Side-chain replacements in a nanobody against an IS200/IS605 family transposase

The nanobody covered a surface formed by strands, neighboring loops and a helical stretch of an IS200/IS605 family transposase from Acidobacteriota. All structures and binding outcomes described here were computed, not measured.

Target sequence: MSESFTNLLYHIIFSTKDRRPLITSVYEPRLYEYIGGTIRGTGGIALSINGAEDHVHLLAKLRPDRALSDVLRDLKCNASGWMHDVFPEVRDFSWQRGYGAFTVSESHVEEVQRYLKFQKEHHSADFISGGIRSIPEG

Starting nanobody: EVQLVESGGGQVETGGSLRLSCQASGSLSSLRAVAWFRQRPGKEREFVATIYSFDSITTYGSSVKGRFTISRDNAKSTVYLQMNSLKPEDTAVYYCYALGPSSSSWGQGTQVTVSS

Backbone model:
């Protein structure tokens, strides 16, 4: 298909099996980089990737010519395989079945992105006190 | 735009418990997340807890983790904040926040006062 389409903008959530806290700061940067690269390989764009030790938030523009379920199945399968190959100490790493997905309007994407980043920074910055900025009103 | 109404605020002694409620005007499953924030006297608004619609995933601010529990009742379109082991430092106006599909909303706030 060579026809040009507007990519669909999604907020996607998926979690580790049984919400085990396996995505520690040791693994997180490389896992997120891998996920971003996988999304780019499908012709999409990862706007941001956030989360905690037990889940991932992916804000991405995806091509409309592939079913979302297929993209996410492949992403999750490839990511777990990659984790096993690169980090043998986490060979029991696996994803919970399923995902959440929400479309995001262009006018709302910036607020969603800031909210998700704020959540991650709050987690990652447990040692940073005060100074949390207000979340913009919609 | 979803409307949010907080309730359950009041005065309680140090070590006590209080349960806040945030009732949404629409289905909680249509919202990405519902969260509690608070504003202590003279301070900027700070994050307390969030619950996501997917799989009821939760996250907590470091100052409340282990003492506060966020939960939801989809049938009542209500999100709760159970606050245990309260300290004077928890005195604040508590705000409910919803991150919806196309916009966000804040509630008007409910006062919680923890006496020594």

Residues were numbered sequentially along each chain, without an antibody numbering scheme. The nanobody's CDR1 met target H11 and F102, CDR2 lay near target I13 and H57, and CDR3 ran along the target helix bearing H108, E111, V112 and Y115. Each mutant carried one replacement in the nanobody and was compared with the current lead, initially the starting design.

L99Q, in CDR3, was predicted to diminish binding sharply. The leucine had rested against target E111, V112 and Y115, whereas the mutant could not be placed reliably on the target. A polar amide probably suited this largely nonpolar patch poorly.

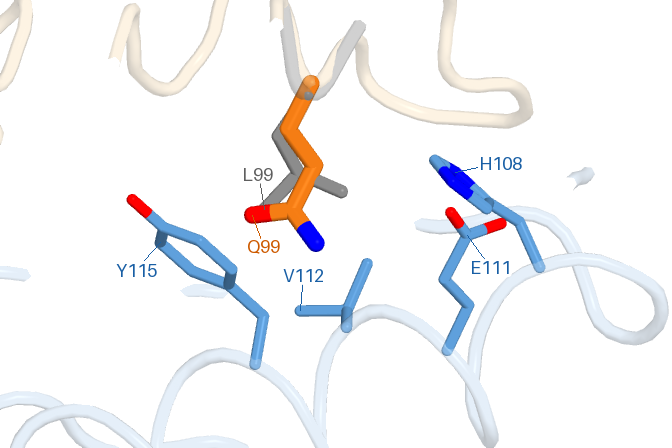
L99Q overlaid on the lead's pose near target H108, E111, V112 and Y115, with the old side chain gray, the new one orange and target residues blue. These views use one predicted model apiece and draw its polar contacts as dashes; the text counts only contacts that most of the models share.

S103M, further along CDR3, was predicted to destabilize the complex severely. The serine had hydrogen-bonded to target H108 through its backbone, and no dependable binding mode emerged with methionine. Since methionine has the same backbone groups, the effect may have been indirect, through loop shape.

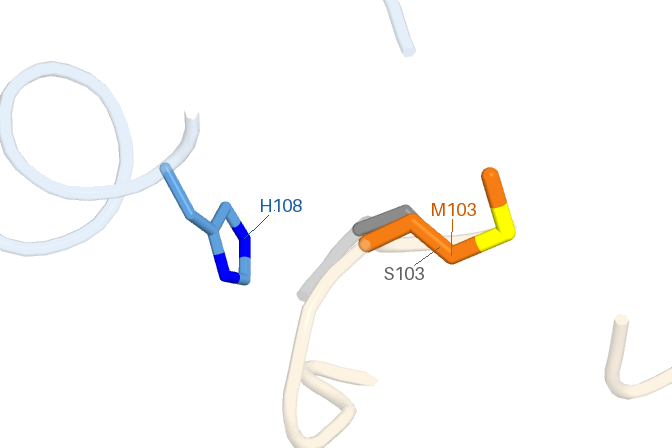
S103M beside target H108.

With S104N, predicted binding diminished greatly. This CDR3 serine had formed a hydrogen bond to target E111, while the mutant's placement was uncertain. Asparagine can also donate hydrogen bonds, but its longer reach may have mismatched the carboxylate.

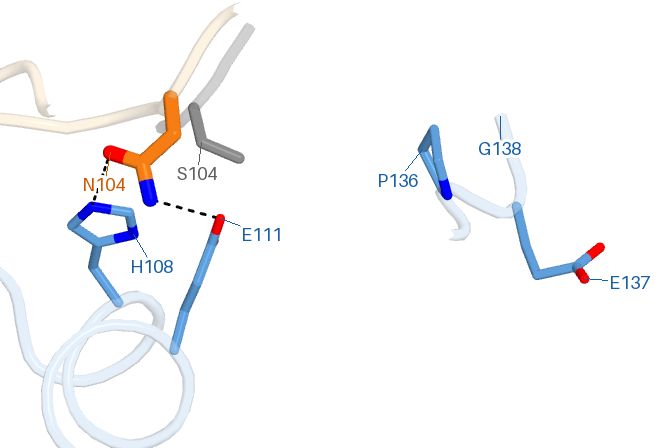
S104N with target H108, E111 and P136.

The CDR3 replacement S102K was predicted to destabilize the complex markedly. The serine had only grazed target S105 and H108, and the lysine mutant found no convincing orientation. So slight an original contact did not explain the loss.

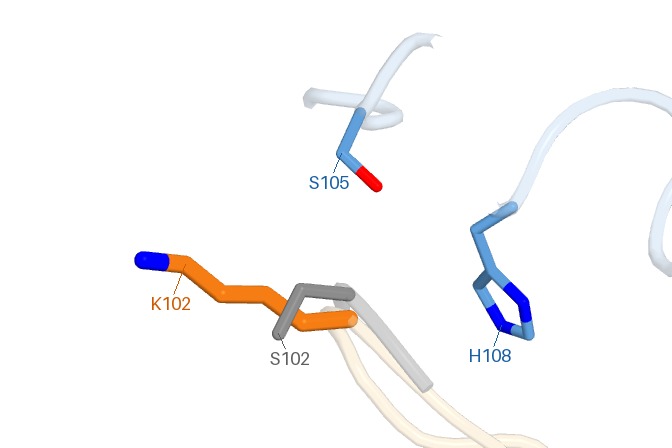
S102K near target S105 and H108.

S102T was predicted to diminish binding greatly as well, and left no trustworthy model of the interface. Threonine keeps the hydroxyl and adds just a methyl group. Its shared fate with lysine suggested that serine served the loop's conformation more than any direct contact.

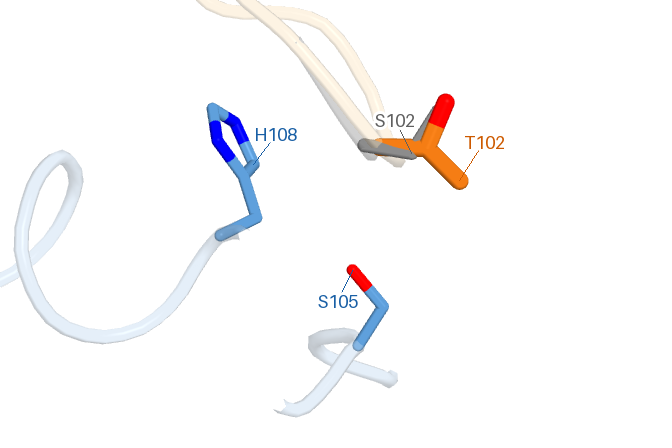
S102T near target S105 and H108.

For S103D, the prediction was a strongly destabilized complex. No reliable pose remained to show the backbone bond to target H108. Repulsion from nearby target E111 was conceivable, but could not account for the similar result with uncharged methionine.

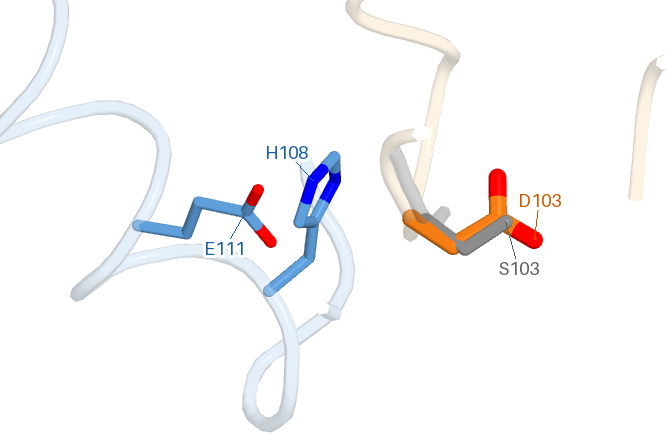
S103D overlaid on the lead's pose near target H108 and E111.

F54Y, in CDR2, was predicted to diminish binding substantially. The phenylalanine had nestled against target I13, F14, G98, Y99 and G100, but the mutant did not dock convincingly. This site may have offered neither room nor a hydrogen-bond partner for an added hydroxyl.

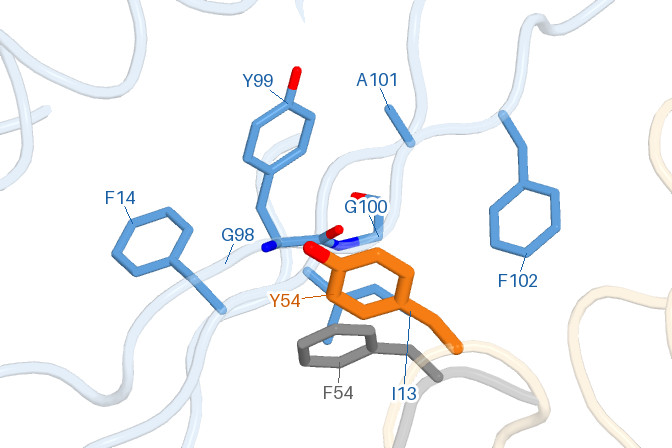
F54Y overlaid on the lead's pose among target I13, F14, G98, Y99 and G100.

P101Q, in CDR3, left predicted binding essentially unchanged and was not kept. The proline's backbone had hydrogen-bonded to target H108, whereas glutamine merely brushed target F102, T103 and H108. Neither the ring nor that bond appeared essential.

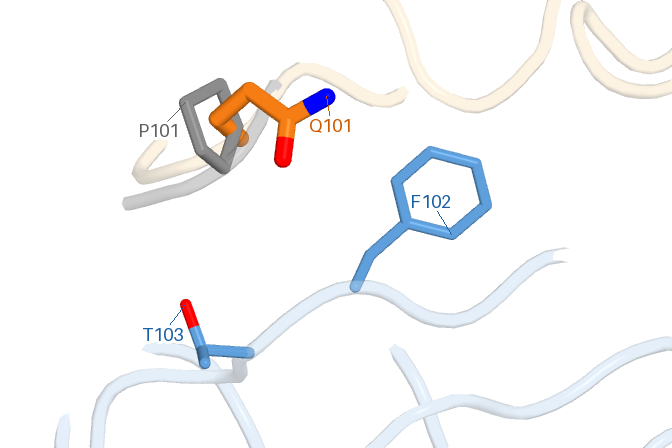
P101Q beside target F102 and T103.

S103G was predicted to destabilize the complex profoundly. The backbone link to target H108 gave way to an unresolved binding mode. With larger, charged and absent side chains all faring badly, serine's small polar side chain probably helped to hold this part of CDR3 in shape.

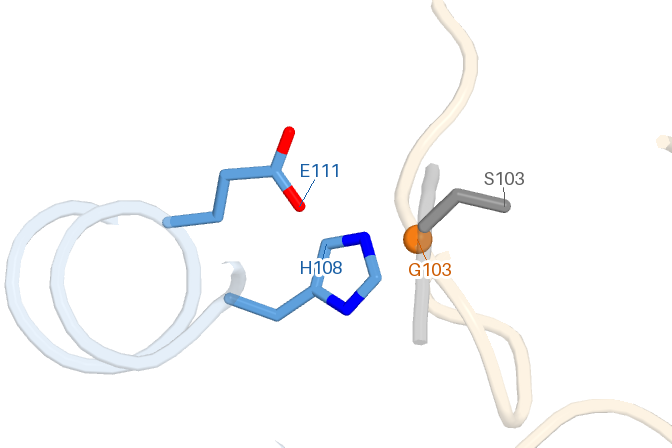
S103G near target H108 and E111.

R32I, in CDR1, was predicted to boost binding and became the current lead. Arginine had packed against target H11, F102, V104 and V112, with hydrogen bonds to H11 and the T103 backbone. Isoleucine kept only the packing on H11 and F102. Meanwhile, nanobody P101 gained contact with target F102 and a backbone-to-backbone bond with target S105, which nanobody S102 also bonded, although nanobody L99 lost target E111. A compact hydrocarbon may have spared the cost of burying a charge and let CDR3 settle alongside it.

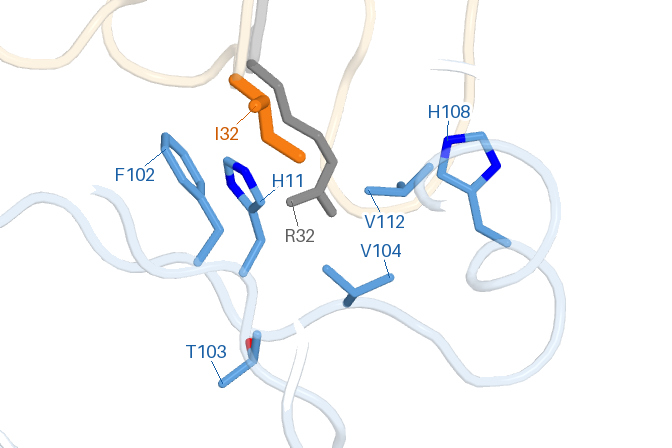
R32I among target H11, F102, T103, V104 and V112.

On this background, L99V was predicted to diminish binding. Leucine had packed on target V112 and Y115, but valine made no persistent contact and was presumably too short. CDR2 also loosened, losing contacts with target F14, R19 and Y115.

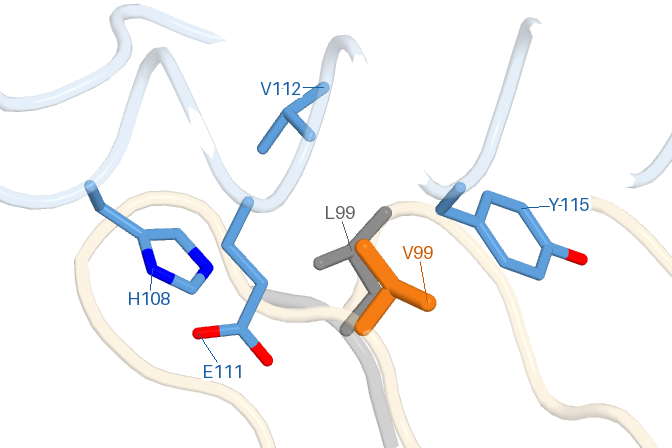
L99V facing target E111, V112 and Y115.

L99F was predicted to destabilize the complex heavily. In place of leucine's packing on target V112 and Y115, there was no credible bound arrangement. Taken with glutamine and valine, the bulkier ring suggested that this site required leucine's size and shape as well as its hydrophobicity.

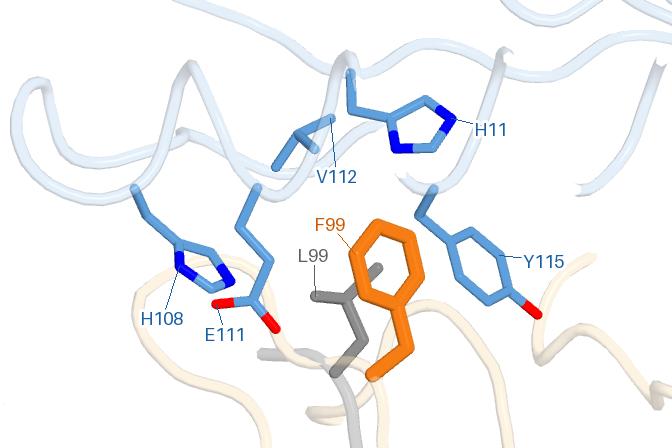
L99F near target H11, V112 and Y115.

Y52F, in CDR2, was predicted to stabilize the complex and joined R32I in the current lead. The tyrosine had by then packed on target I13, H57 and Y115 and hydrogen-bonded to H57 and Q119. Phenylalanine lay against target H57 and L116 instead. Nanobody I32 gained packing on target V112 and nanobody T50 on target Y115, while hydrogen bonds from nanobody S56 to target R19 and nanobody S102 to target S105 disappeared. Better nonpolar packing apparently outweighed the lost bonds, perhaps because a buried hydroxyl must repay the cost of leaving water.

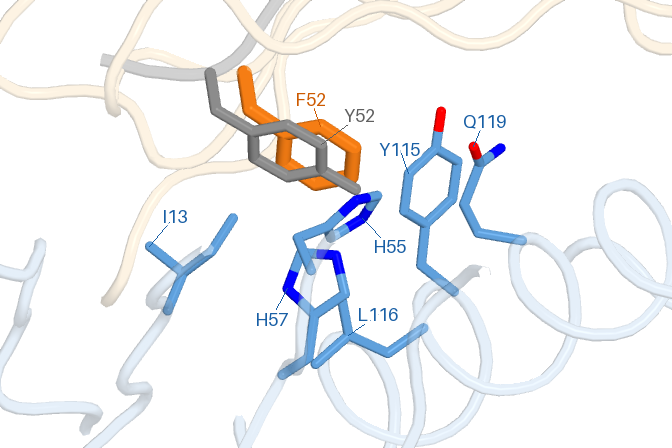
Y52F among target H57, Y115, L116 and Q119.

G100Y, in CDR3, was predicted to diminish binding drastically. The backbone bond to target H108 survived, but the ring found no partner. Nanobody A33 and F52 gained contact with target Y115, whereas nanobody I32, I57 and S104 lost target V112, I13 and H108, respectively. Glycine may have allowed a loop conformation that tyrosine strained.

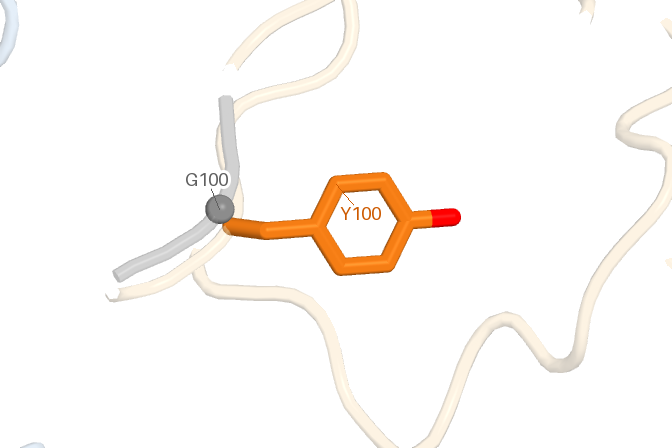
G100Y, with no target residue close enough to be drawn.

P101K had little effect on the predicted stability of the complex, so the current lead stood. Proline had packed on target F102 and V104, and lysine packed on F102 and T103, keeping the backbone bond to target S105. Nanobody I57 lost target I13 and nanobody S104 its bond to target H108, at no evident cost. As with glutamine, the position seemed tolerant of a long polar side chain.

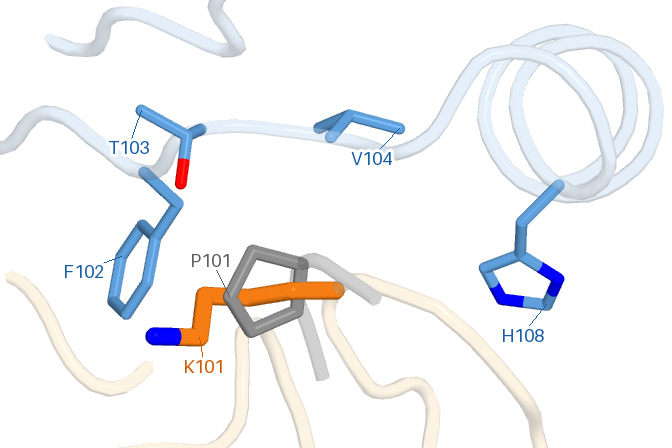
P101K beside target F102, T103 and V104.

Y97E, at the base of CDR3, was predicted to destabilize the complex. Tyrosine had hydrogen-bonded to target E111 and packed on target Y115. Glutamate retained the packing but put a negative charge beside E111, a likely source of repulsion. New contacts with target Y115 and I128 did not compensate, and nanobody I32, F47 and T50 lost packing on target V112, packing on Q119 and a bond to Y115, respectively.

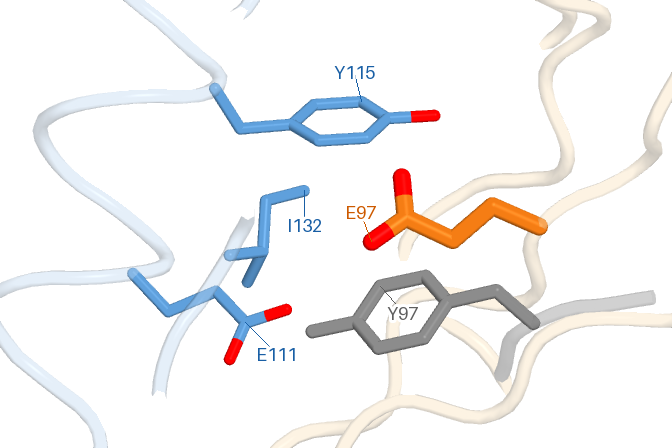
Y97E near target E111 and Y115.

I32Y was predicted to diminish binding steeply. Tyrosine kept isoleucine's contacts with target H11, F102 and V112, and reached target V104 and the T103 backbone much as arginine had. Nanobody F52 gained target Y115, but nanobody P101, I57 and S104 lost target F102, I13 and H108, respectively. Nanobody P101 had touched target F102 in the leads with isoleucine here, suggesting that larger side chains competed with CDR3 for space.

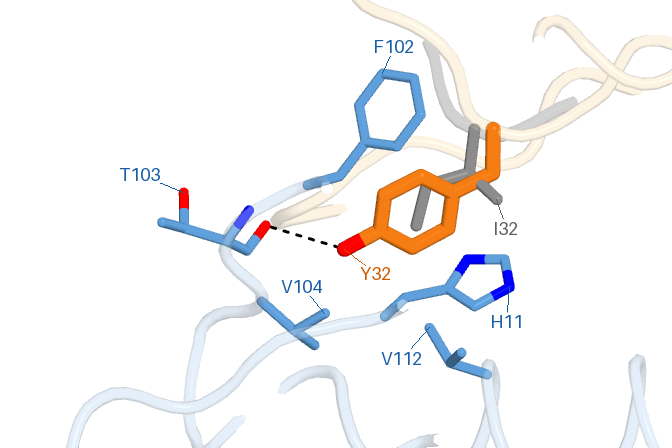
I32Y among target H11, F102, T103, V104 and V112.

The best design was R32I+Y52F, which had a confidently modelled interface and was predicted to bind far better than the starting nanobody.

Final nanobody: EVQLVESGGGQVETGGSLRLSCQASGSLSSLIAVAWFRQRPGKEREFVATIFSFDSITTYGSSVKGRFTISRDNAKSTVYLQMNSLKPEDTAVYYCYALGPSSSSWGQGTQVTVSS

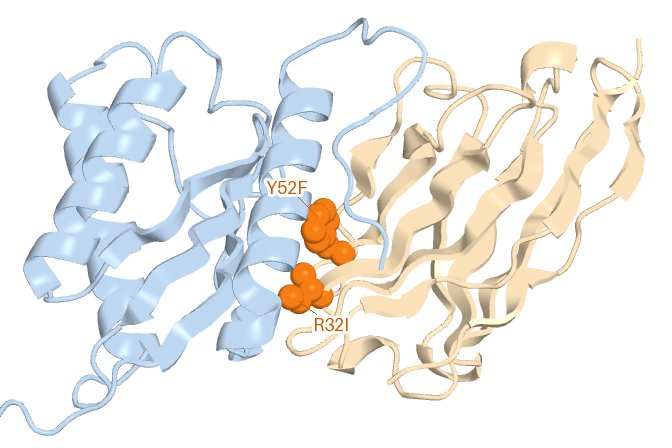
The final complex, with the target pale blue, the nanobody pale orange and the side chains of R32I+Y52F as orange spheres.

Overall, the predictions favored closely fitting nonpolar side chains at the heart of the interface: isoleucine at nanobody position 32 against target H11, F102 and V112, phenylalanine at 52 against target H57 and L116, phenylalanine at 54 against target I13, F14 and G98 to G100, and leucine at 99 against target V112 and Y115. Nanobody F37, F47, T50 and T59 also met the target helix, but were not varied.

Around target H108 and E111, the predictions favored hydrogen bonds from nanobody Y97 and from a loop of small residues, G100 and serines 102 to 104, with only position 101 tolerating the replacements tried. They argued against hydroxyls on the rings at 52 and 54, bulky polar residues at 32, a change of size or polarity at 99, and an acid at 97. Extra hydrogen bonds or contacts did not by themselves mean better predicted binding.